Engineer: The target is a carrier domain-containing protein from Bacillales.

Target sequence: MTTNMLIEEIKGALEEVLNTKEERPIGLETSLFEELHLDSTSVLELLMTLEDRIDGLEIDPDELEPEVFSTVGSLAEYIERQLVAV

Starting nanobody, numbered sequentially along the chain: EVQLVESGGGLVQPGGSLTLSCAASGSLSGLIEEAWYRQAPGKKRELVAGILLRRILEYMDSVKGRFTISRDNAKNSVYLQMNSLRAEDTAVYYCAAFLKPGSKRYEDYWGQGTLVTVSS

The predicted pose of the binder on its target:
């Protein structure tokens, strides 16, 4: 899966979880908490939605560092590492 | 299975302080969030404070600067330090834990609640 394809999946998952249409560009440096206002309830839903949308993805919260959720880019890098390890 | 037991509630004067404790038993594998919720009479249950991914602290606006959430890993316990209490803080306070123990599996656990009364 290319980085661009992964960013589109992350964008789709965020729109589903936040139940909104994003009207502004989302790029690698977009902050999940500060710019997209992701909260703790939405983090759980985001993880489940990503596992549903991306085949072979398994997310283990015990291995997650909070920095993974800093930006769209850091989340994408984490997911790429998880898919390679499979 | 996780069991959560709250303690530390009681009657306190406005401006006073109280510490709530939540002792967890069982495995917290896959822990997403540990949180304190509260429910006042005639109101919906609301998030007061939480610890996301064991590190990110979250507070509702009305308690920022007055309440502090913390965790003691050795005792497997979560605390809510409540200072500068107001009558509007009167509620039953619940400890909650939200886990993802496996792929596409979600579990949440709740304590029985502890009553905090702030006399006006």
């Amino acid at each position: 899966m290319t980085t661009n394809m992964l960013i589109e999946e992350i964008k789709g998952a965020l729109e589903e979880v936040l139940n909104t249409k994003e009207e502004r560009p989302i790029g690698l440096e977009t902050s999940l908490f500060e710019e997209l206002h992701l909260d703790s309830t939405s983090v759980l839903e985001l993880l489940m939605t990503l596992e549903d949308r991306i085949d072979g993805l398994e997310i283990d919260p015990d291995e997650l560092e909070p920095e993974v959720f800093s930006t769209v880019g850091s989340l994408a890098e984490y997911i790429e590492r998880q898919l390679v390890a499979v | 299975e996780v069991q959560l037991v709250e303690s530390g509630g009681g009657l306190v004067q406005p401006g006073g302080s109280l510490t709530l404790s939540c002792a967890a038993s069982g495995s917290l594998s896959g822990l997403i969030e540990e949180a304190w919720y509260r429910q006042a009479p005639g109101k919906k249950r609301e998030l007061v404070a939480g610890i996301l991914l064991r590190r990110i602290l979250e507070y509702m606006d009305s308690v920022k600067g007055r309440f502090t959430i913390s965790r003691d890993n050795a005792k497997n316990s979560v605390y809510l330090q409540m200072n500068s209490l107001r009558a509007e803080d009167t509620a039953v306070y619940y400890c909650a834990a939200f886990l993802k123990p496996g792929s596409k599996r979600y579990e949440d656990y709740w304590g029985q609640g502890t009553l905090v009364t702030v006399s006006s």

Analyst: Every structure here, and every gain, loss or lack of change, is computed rather than measured.

Engineer: What does L52S+S103R do? The binder's Leu52, in CDR2, rests against target Phe33, Ser40 and Val43, and its Ser103, in CDR3, against target Glu58.

Analyst: This variant is inferior by the score, so the starting design remains the baseline. It cannot be placed reliably on the target. Losing leucine's hydrophobic contact may matter, but the effects of the two mutations cannot be separated.

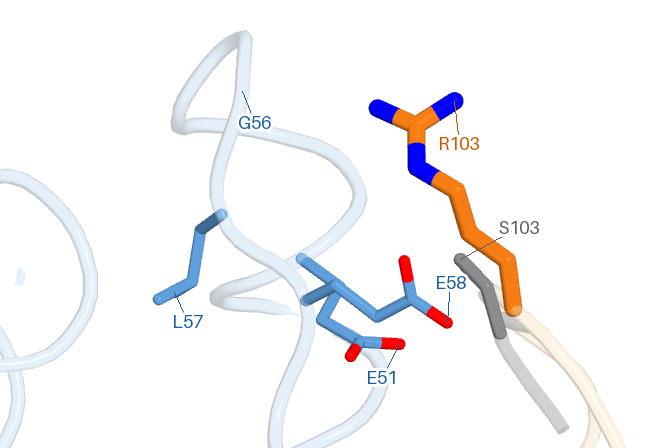
S103R, with the old side chain in gray, the new one in orange, and target Glu51, Gly56, Leu57 and Glu58 in blue. Throughout, dashed lines are the polar contacts of just the one model drawn; a bond that most other predictions lack is treated as absent in the text.

Engineer: What about L31K in CDR1? That leucine only grazes target Pro61 and Asp62.

Analyst: It is predicted to boost binding and joins the baseline. Lysine grazes the same residues, so its own contacts do not explain the gain. The effect may be indirect: binder Arg54 trades its salt bridge to target Asp62 for packing there and a hydrogen bond to the backbone of target Leu64. Binder Ser29 loses its hydrogen bond to target Asp62.

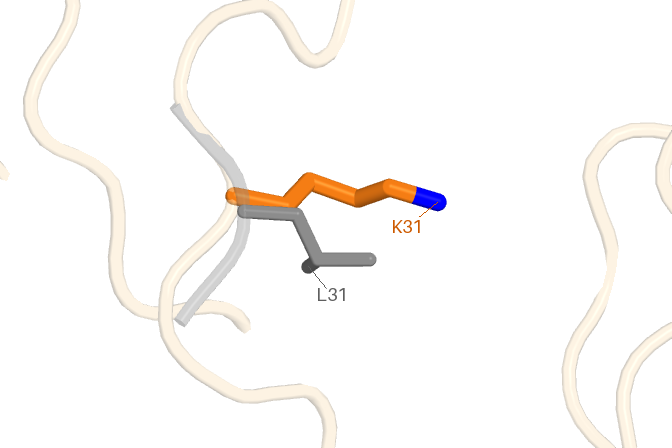
L31K, with no target residue close enough to be drawn.

Engineer: How does I56M+K104H fare? Binder Ile56, in CDR2, touches target Pro66. Binder Lys104, in CDR3, lies against target Glu51 and hydrogen-bonds to it through its own backbone.

Analyst: The pair is superior by the score, and both mutations are carried forward. Methionine reaches target Phe33 as well as Pro66, while histidine keeps the Glu51 contacts and adds a hydrogen bond to target Asp52. Flexible methionine plausibly fits well against the aromatic ring, but either mutation could account for the gain.

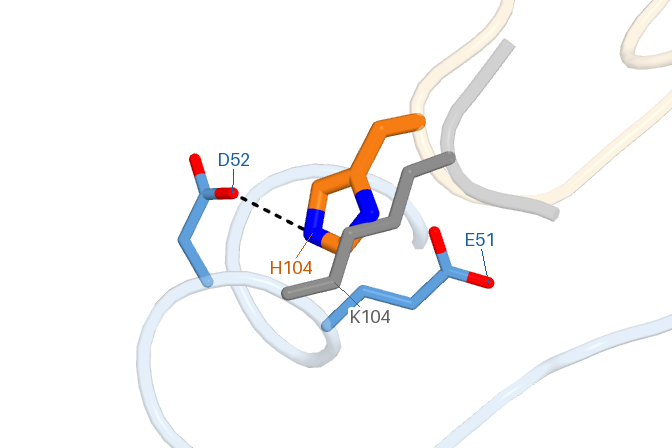
K104H beside target Glu51 and Asp52.

Engineer: And L53V+S103E? Binder Leu53, in CDR2, sits against target Leu64, Pro66 and Phe69, while binder Ser103 touches target Glu58.

Analyst: That variant is far inferior by the score. The shorter valine no longer reaches Phe69, and the new glutamate puts a negative charge beside target Glu58. Lost hydrophobic contact and charge repulsion are both plausible causes, though neither is isolated.

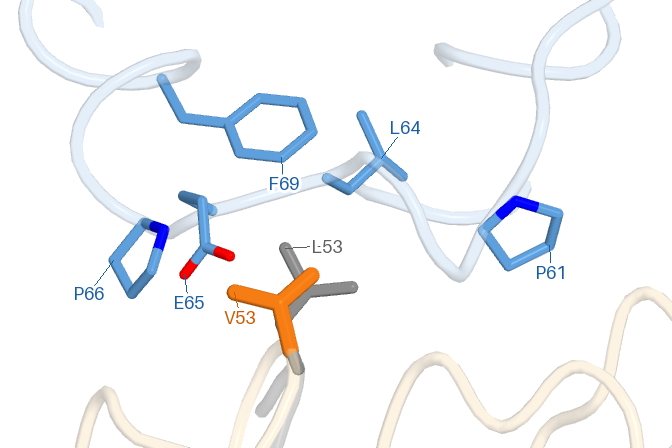
L53V with target Pro61, Leu64, Glu65, Pro66 and Phe69.

Engineer: What happens with R54I in CDR2? The arginine hydrogen-bonds to the backbone of target Pro61 and Leu64, leans on Asp62 and forms a salt bridge with Glu65.

Analyst: It is predicted to diminish binding sharply. Isoleucine makes no lasting target contact, and the binder's neighboring Arg55 also loses its salt bridge to target Glu65. This site probably needs a long, positive hydrogen-bond donor for its backbone carbonyls and acidic side chains.

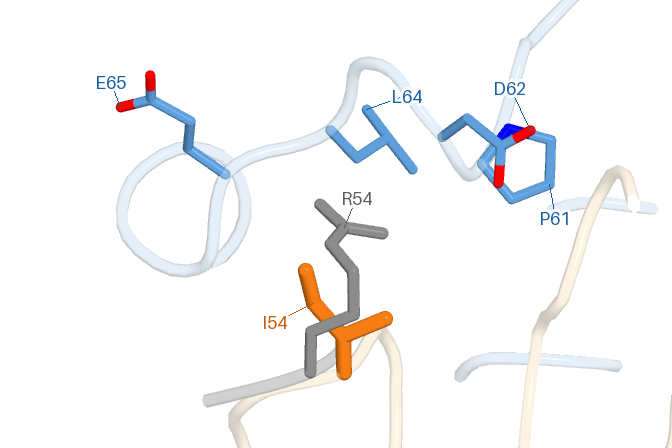
R54I near target Pro61, Asp62, Leu64 and Glu65.

Engineer: What if R54G replaces that same arginine, with those same contacts?

Analyst: By the score, it is far inferior to the baseline. Glycine also has no stable contact with the target. Since removing the side chain is costly too, the missing arginine interactions are a likelier explanation than isoleucine's shape.

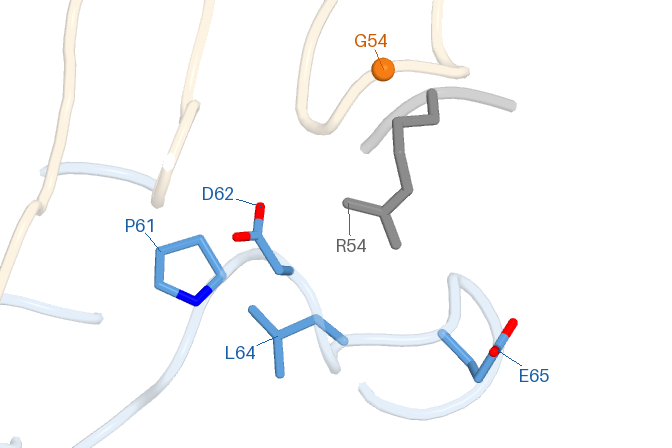
R54G near target Pro61, Asp62, Leu64 and Glu65.

Engineer: How about D108W in CDR3? The aspartate has no consistent contact with the target.

Analyst: This mutation is predicted to boost binding, and it enters the baseline. Tryptophan settles against target Leu44. Binder Ile32, Glu33 and Phe98 also gain contacts with target Leu47, Leu44 and Met48, respectively, although binder Lys100, Ser103 and His104 each give up an interaction. The large ring probably helps cover the hydrophobic face of this target helix.

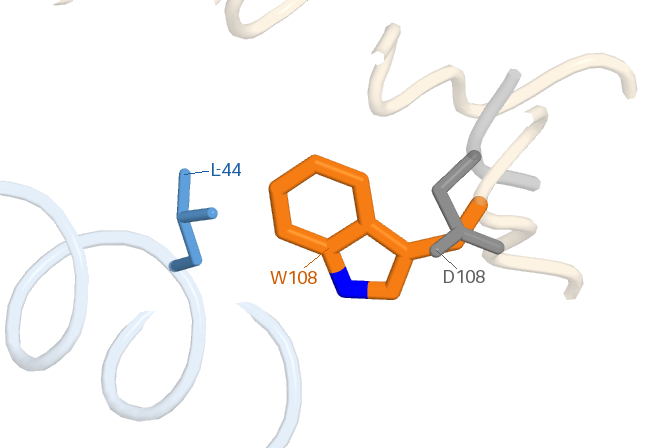
D108W beside target Leu44.

Engineer: What does F98W do? This CDR3 phenylalanine lies against target Leu44 and Met48.

Analyst: The variant is far inferior by the score. Tryptophan keeps Leu44 but loses Met48, and the salt bridge from binder Lys100 to target Glu58 disappears. The larger ring may fit poorly here and shift the surrounding loop.

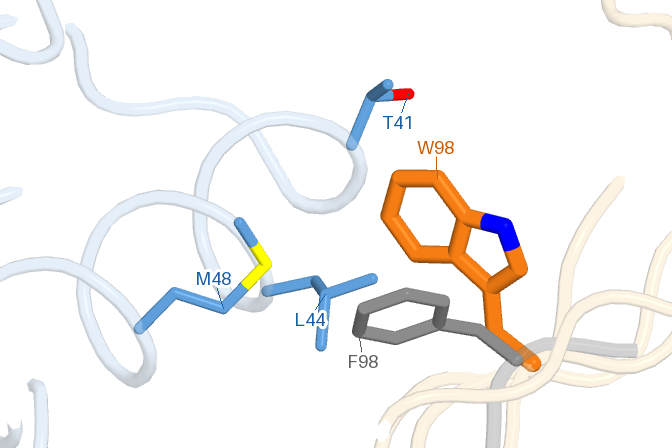
F98W with target Thr41, Leu44 and Met48.

Engineer: And R54M+H104K? Binder Arg54 engages target Pro61, Asp62, Leu64 and Glu65, while binder His104 now touches target Glu51 and hydrogen-bonds to target Glu58.

Analyst: Together they are predicted to diminish binding greatly. The modelled complex is too uncertain to assign new contacts. Losing arginine is the natural suspect given the single mutations at that position, but the return to lysine may contribute.

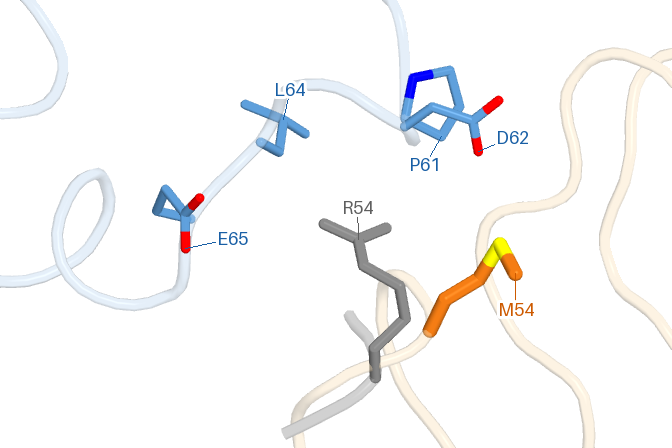
R54M with target Pro61, Asp62, Leu64 and Glu65.

Engineer: What about S103K alone? In the baseline, that serine hydrogen-bonds to target Glu58.

Analyst: It is inferior by the score. Lysine touches that glutamate without forming a salt bridge, while binder Lys100 loses its salt bridge and His104 its hydrogen bond to the same residue. A small serine seems to suit this polar network better than a long side chain, even one of complementary charge.

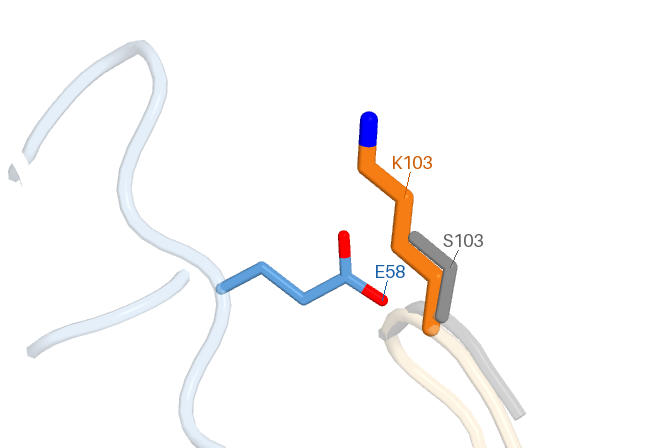
S103K beside target Glu58.

Engineer: How does R54G fare now that the binder carries Trp108? The arginine still engages target Pro61, Asp62, Leu64 and Glu65.

Analyst: It is again predicted to diminish binding, though less severely than before. Glycine makes no lasting contact, and the other contacts are unchanged. That suggests the arginine's own interactions are what is missed.

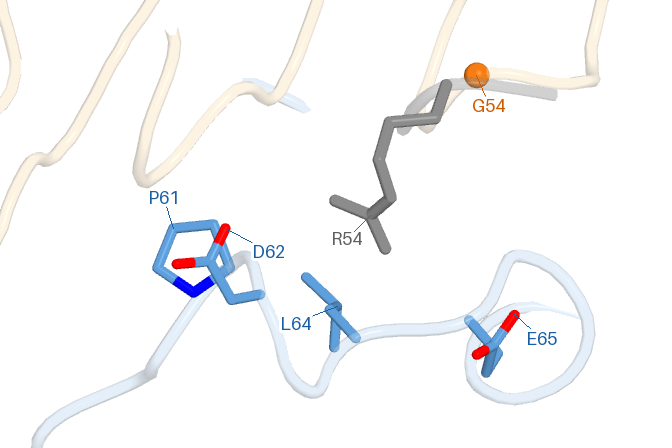
R54G with target Pro61, Asp62, Leu64 and Glu65.

Engineer: What comes of I32Y+R55H? Binder Ile32, in CDR1, nestles against target Leu44, Leu47 and Pro61. Binder Arg55, in CDR2, forms salt bridges with target Glu65 and Glu67 and touches Pro66.

Analyst: By the score, this variant is far inferior, and no dependable bound arrangement emerges. Tyrosine may be too bulky for the hydrophobic site, and the shorter, mostly neutral histidine is probably a poor partner for the glutamates. Either or both could be responsible.

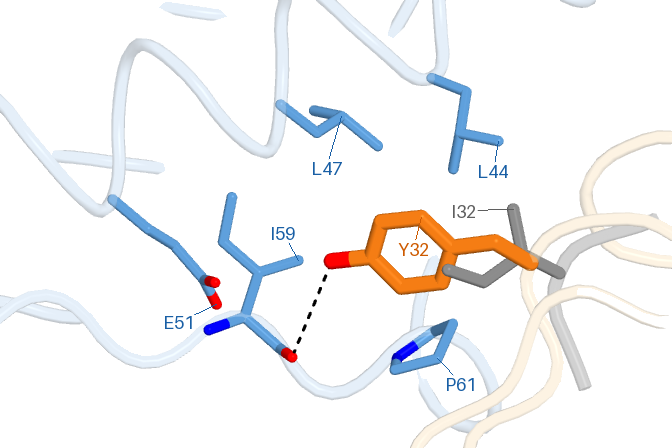
I32Y with target Leu44, Leu47, Glu51, Ile59 and Pro61.

Engineer: And K100H in CDR3? The lysine forms salt bridges with target Glu51 and Glu58, hydrogen-bonds to the backbone of target Ile59 and touches Pro61.

Analyst: Histidine is predicted to diminish binding. It keeps the backbone bond, rests against Ile59 and Pro61 and hydrogen-bonds to Glu51, but makes neither salt bridge. Binder Ser103 and His104 also lose their hydrogen bonds to target Glu58. Lysine's positive charge probably holds this cluster together.

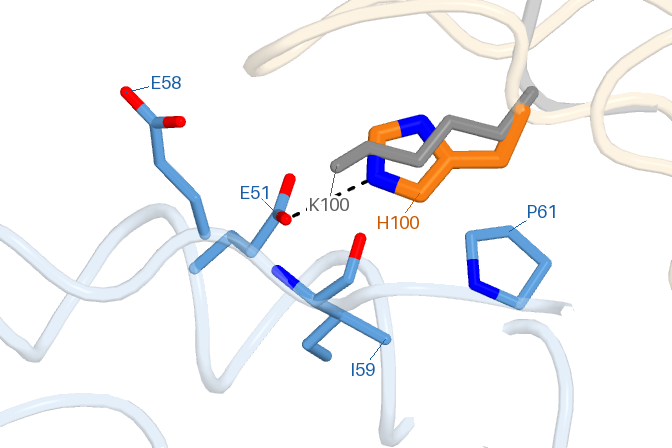
K100H with target Glu51, Glu58, Ile59 and Pro61.

Engineer: What about E58N, at the binder's own Glu58 in CDR2? It hydrogen-bonds to the side chain and backbone of target Ser40 and sits near the negative charge of target Asp39.

Analyst: The two designs are about level by the score, so the baseline keeps glutamate. Asparagine retains a hydrogen bond to Ser40 but loses the one to its backbone. Relief from repulsion may roughly offset that loss.

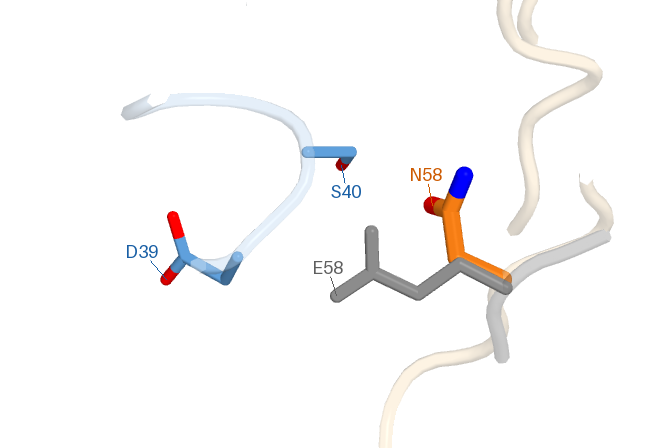
Binder mutation E58N beside target Asp39 and Ser40.

Engineer: How does K31Y do? Binder Lys31 only brushes target Pro61 and Asp62.

Analyst: It is predicted to diminish binding by a wide margin. Tyrosine itself scarcely meets Pro61. Despite some new contacts elsewhere, binder Gly30 loses its backbone hydrogen bond to target Asp62, and binder Arg54 its bonds to target Leu64 and Glu65. Position 31 may therefore act by influencing how nearby binder residues sit.

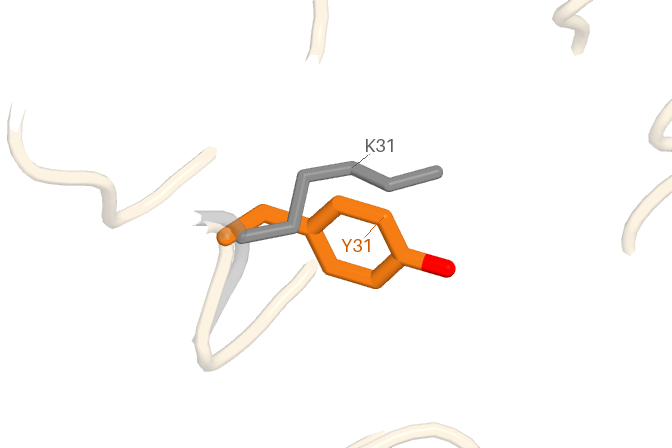
K31Y, with no target residue near enough to be shown.

Engineer: What happens with W108L? The binder's tryptophan rests on target Leu44.

Analyst: Leucine is inferior by the score. It hardly reaches Leu44, and the contacts that binder Ile32, Glu33 and Phe98 gained with tryptophan vanish. Hydrophobic character alone seems insufficient here, and the ring's size probably matters.

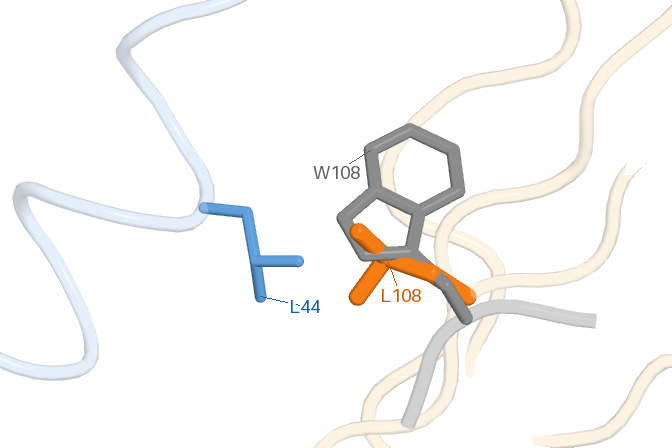
W108L beside target Leu44.

Engineer: And L52I+R55L? Binder Leu52 touches target Ser40 and Val43, while binder Arg55 pairs with target Glu65 and Glu67 and lies against Pro66.

Analyst: This combination is far inferior by the score. Both new side chains keep the old packing partners, but position 55 loses its salt bridges. Binder Arg54 also loses its bridge to target Glu65, and binder Glu33 its hydrogen bond to target Ser40. The missing positive charge is a likely cause, though a cost from isoleucine cannot be excluded.

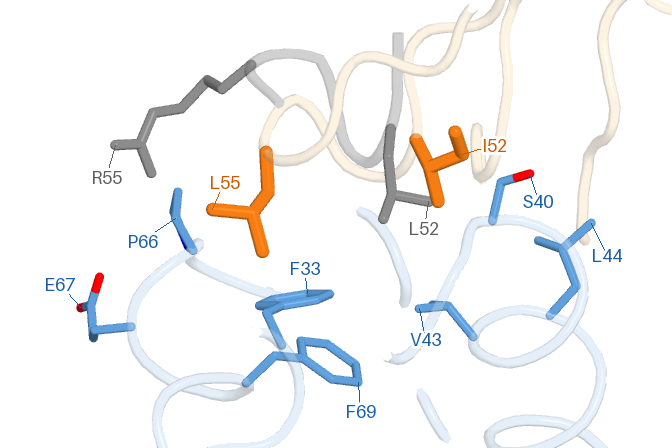
L52I+R55L with target Phe33, Ser40, Val43, Leu44, Pro66, Glu67 and Phe69.

Engineer: What does I32R+H104W do? Binder Ile32 contacts target Leu44, Leu47 and Pro61, and binder His104 contacts target Glu51 and Glu58.

Analyst: The pair is predicted to diminish binding greatly, and its placement on the target is too doubtful to read contacts from. Arginine would bring charge into a hydrophobic site, and tryptophan might crowd the polar cluster, but neither effect is isolated.

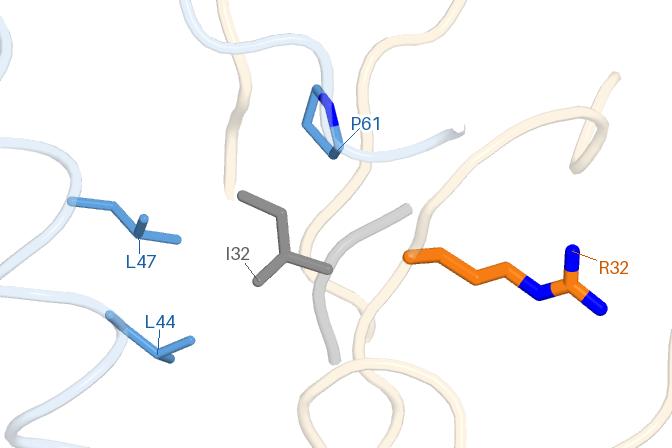
I32R, with the variant laid onto the earlier design's pose, near target Leu44, Leu47 and Pro61.

Engineer: Which design is best overall?

Analyst: The baseline carrying L31K+I56M+K104H+D108W. It is far superior to the start by the score, and its interface is predicted with confidence.

Its sequence: EVQLVESGGGLVQPGGSLTLSCAASGSLSGKIEEAWYRQAPGKKRELVAGILLRRMLEYMDSVKGRFTISRDNAKNSVYLQMNSLRAEDTAVYYCAAFLKPGSHRYEWYWGQGTLVTVSS

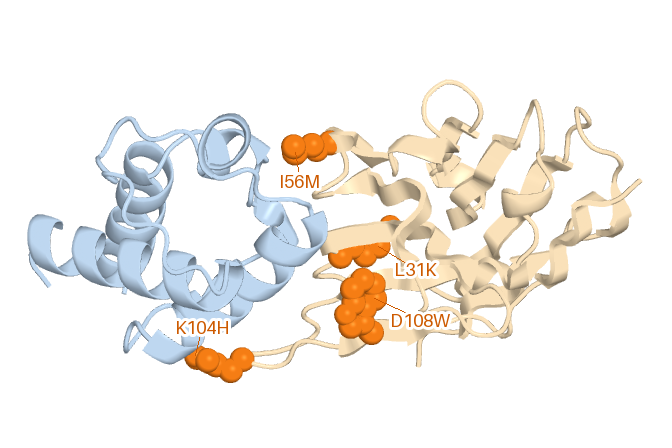
The whole final complex, with the target in pale blue, the binder in pale orange and the side chains that differ from the start as orange spheres.

Engineer: What does this target want from a binder?

Analyst: The predictions favor well-fitted hydrophobic side chains on two patches. Binder Ile32, Phe98, Tyr106 and a large ring at 108 cover target Leu44, Leu47 and Met48. Binder Leu52, Leu53 and Met56 cover target Phe33, Val43, Leu64, Pro66 and Phe69.

They also favor precisely placed positive charge: arginines at binder positions 54 and 55 for the acidic stretch from target Asp62 to Glu67, and lysine at binder position 100 between target Glu51 and Glu58, supported by the binder's polar Ser103 and His104. Binder Glu33 and Glu58 hydrogen-bond to target Ser40, with asparagine tolerated at 58. At binder position 31, lysine is preferred to leucine or tyrosine despite making little contact.

The predictions argue against removing those positive charges, enlarging binder Phe98, shrinking Trp108 or putting a long, charged side chain at 103. They also discourage bulk or charge at binder position 32 and shorter side chains at 52 and 53, though that evidence, like the evidence for Arg55, Met56 and His104, comes only from paired mutations.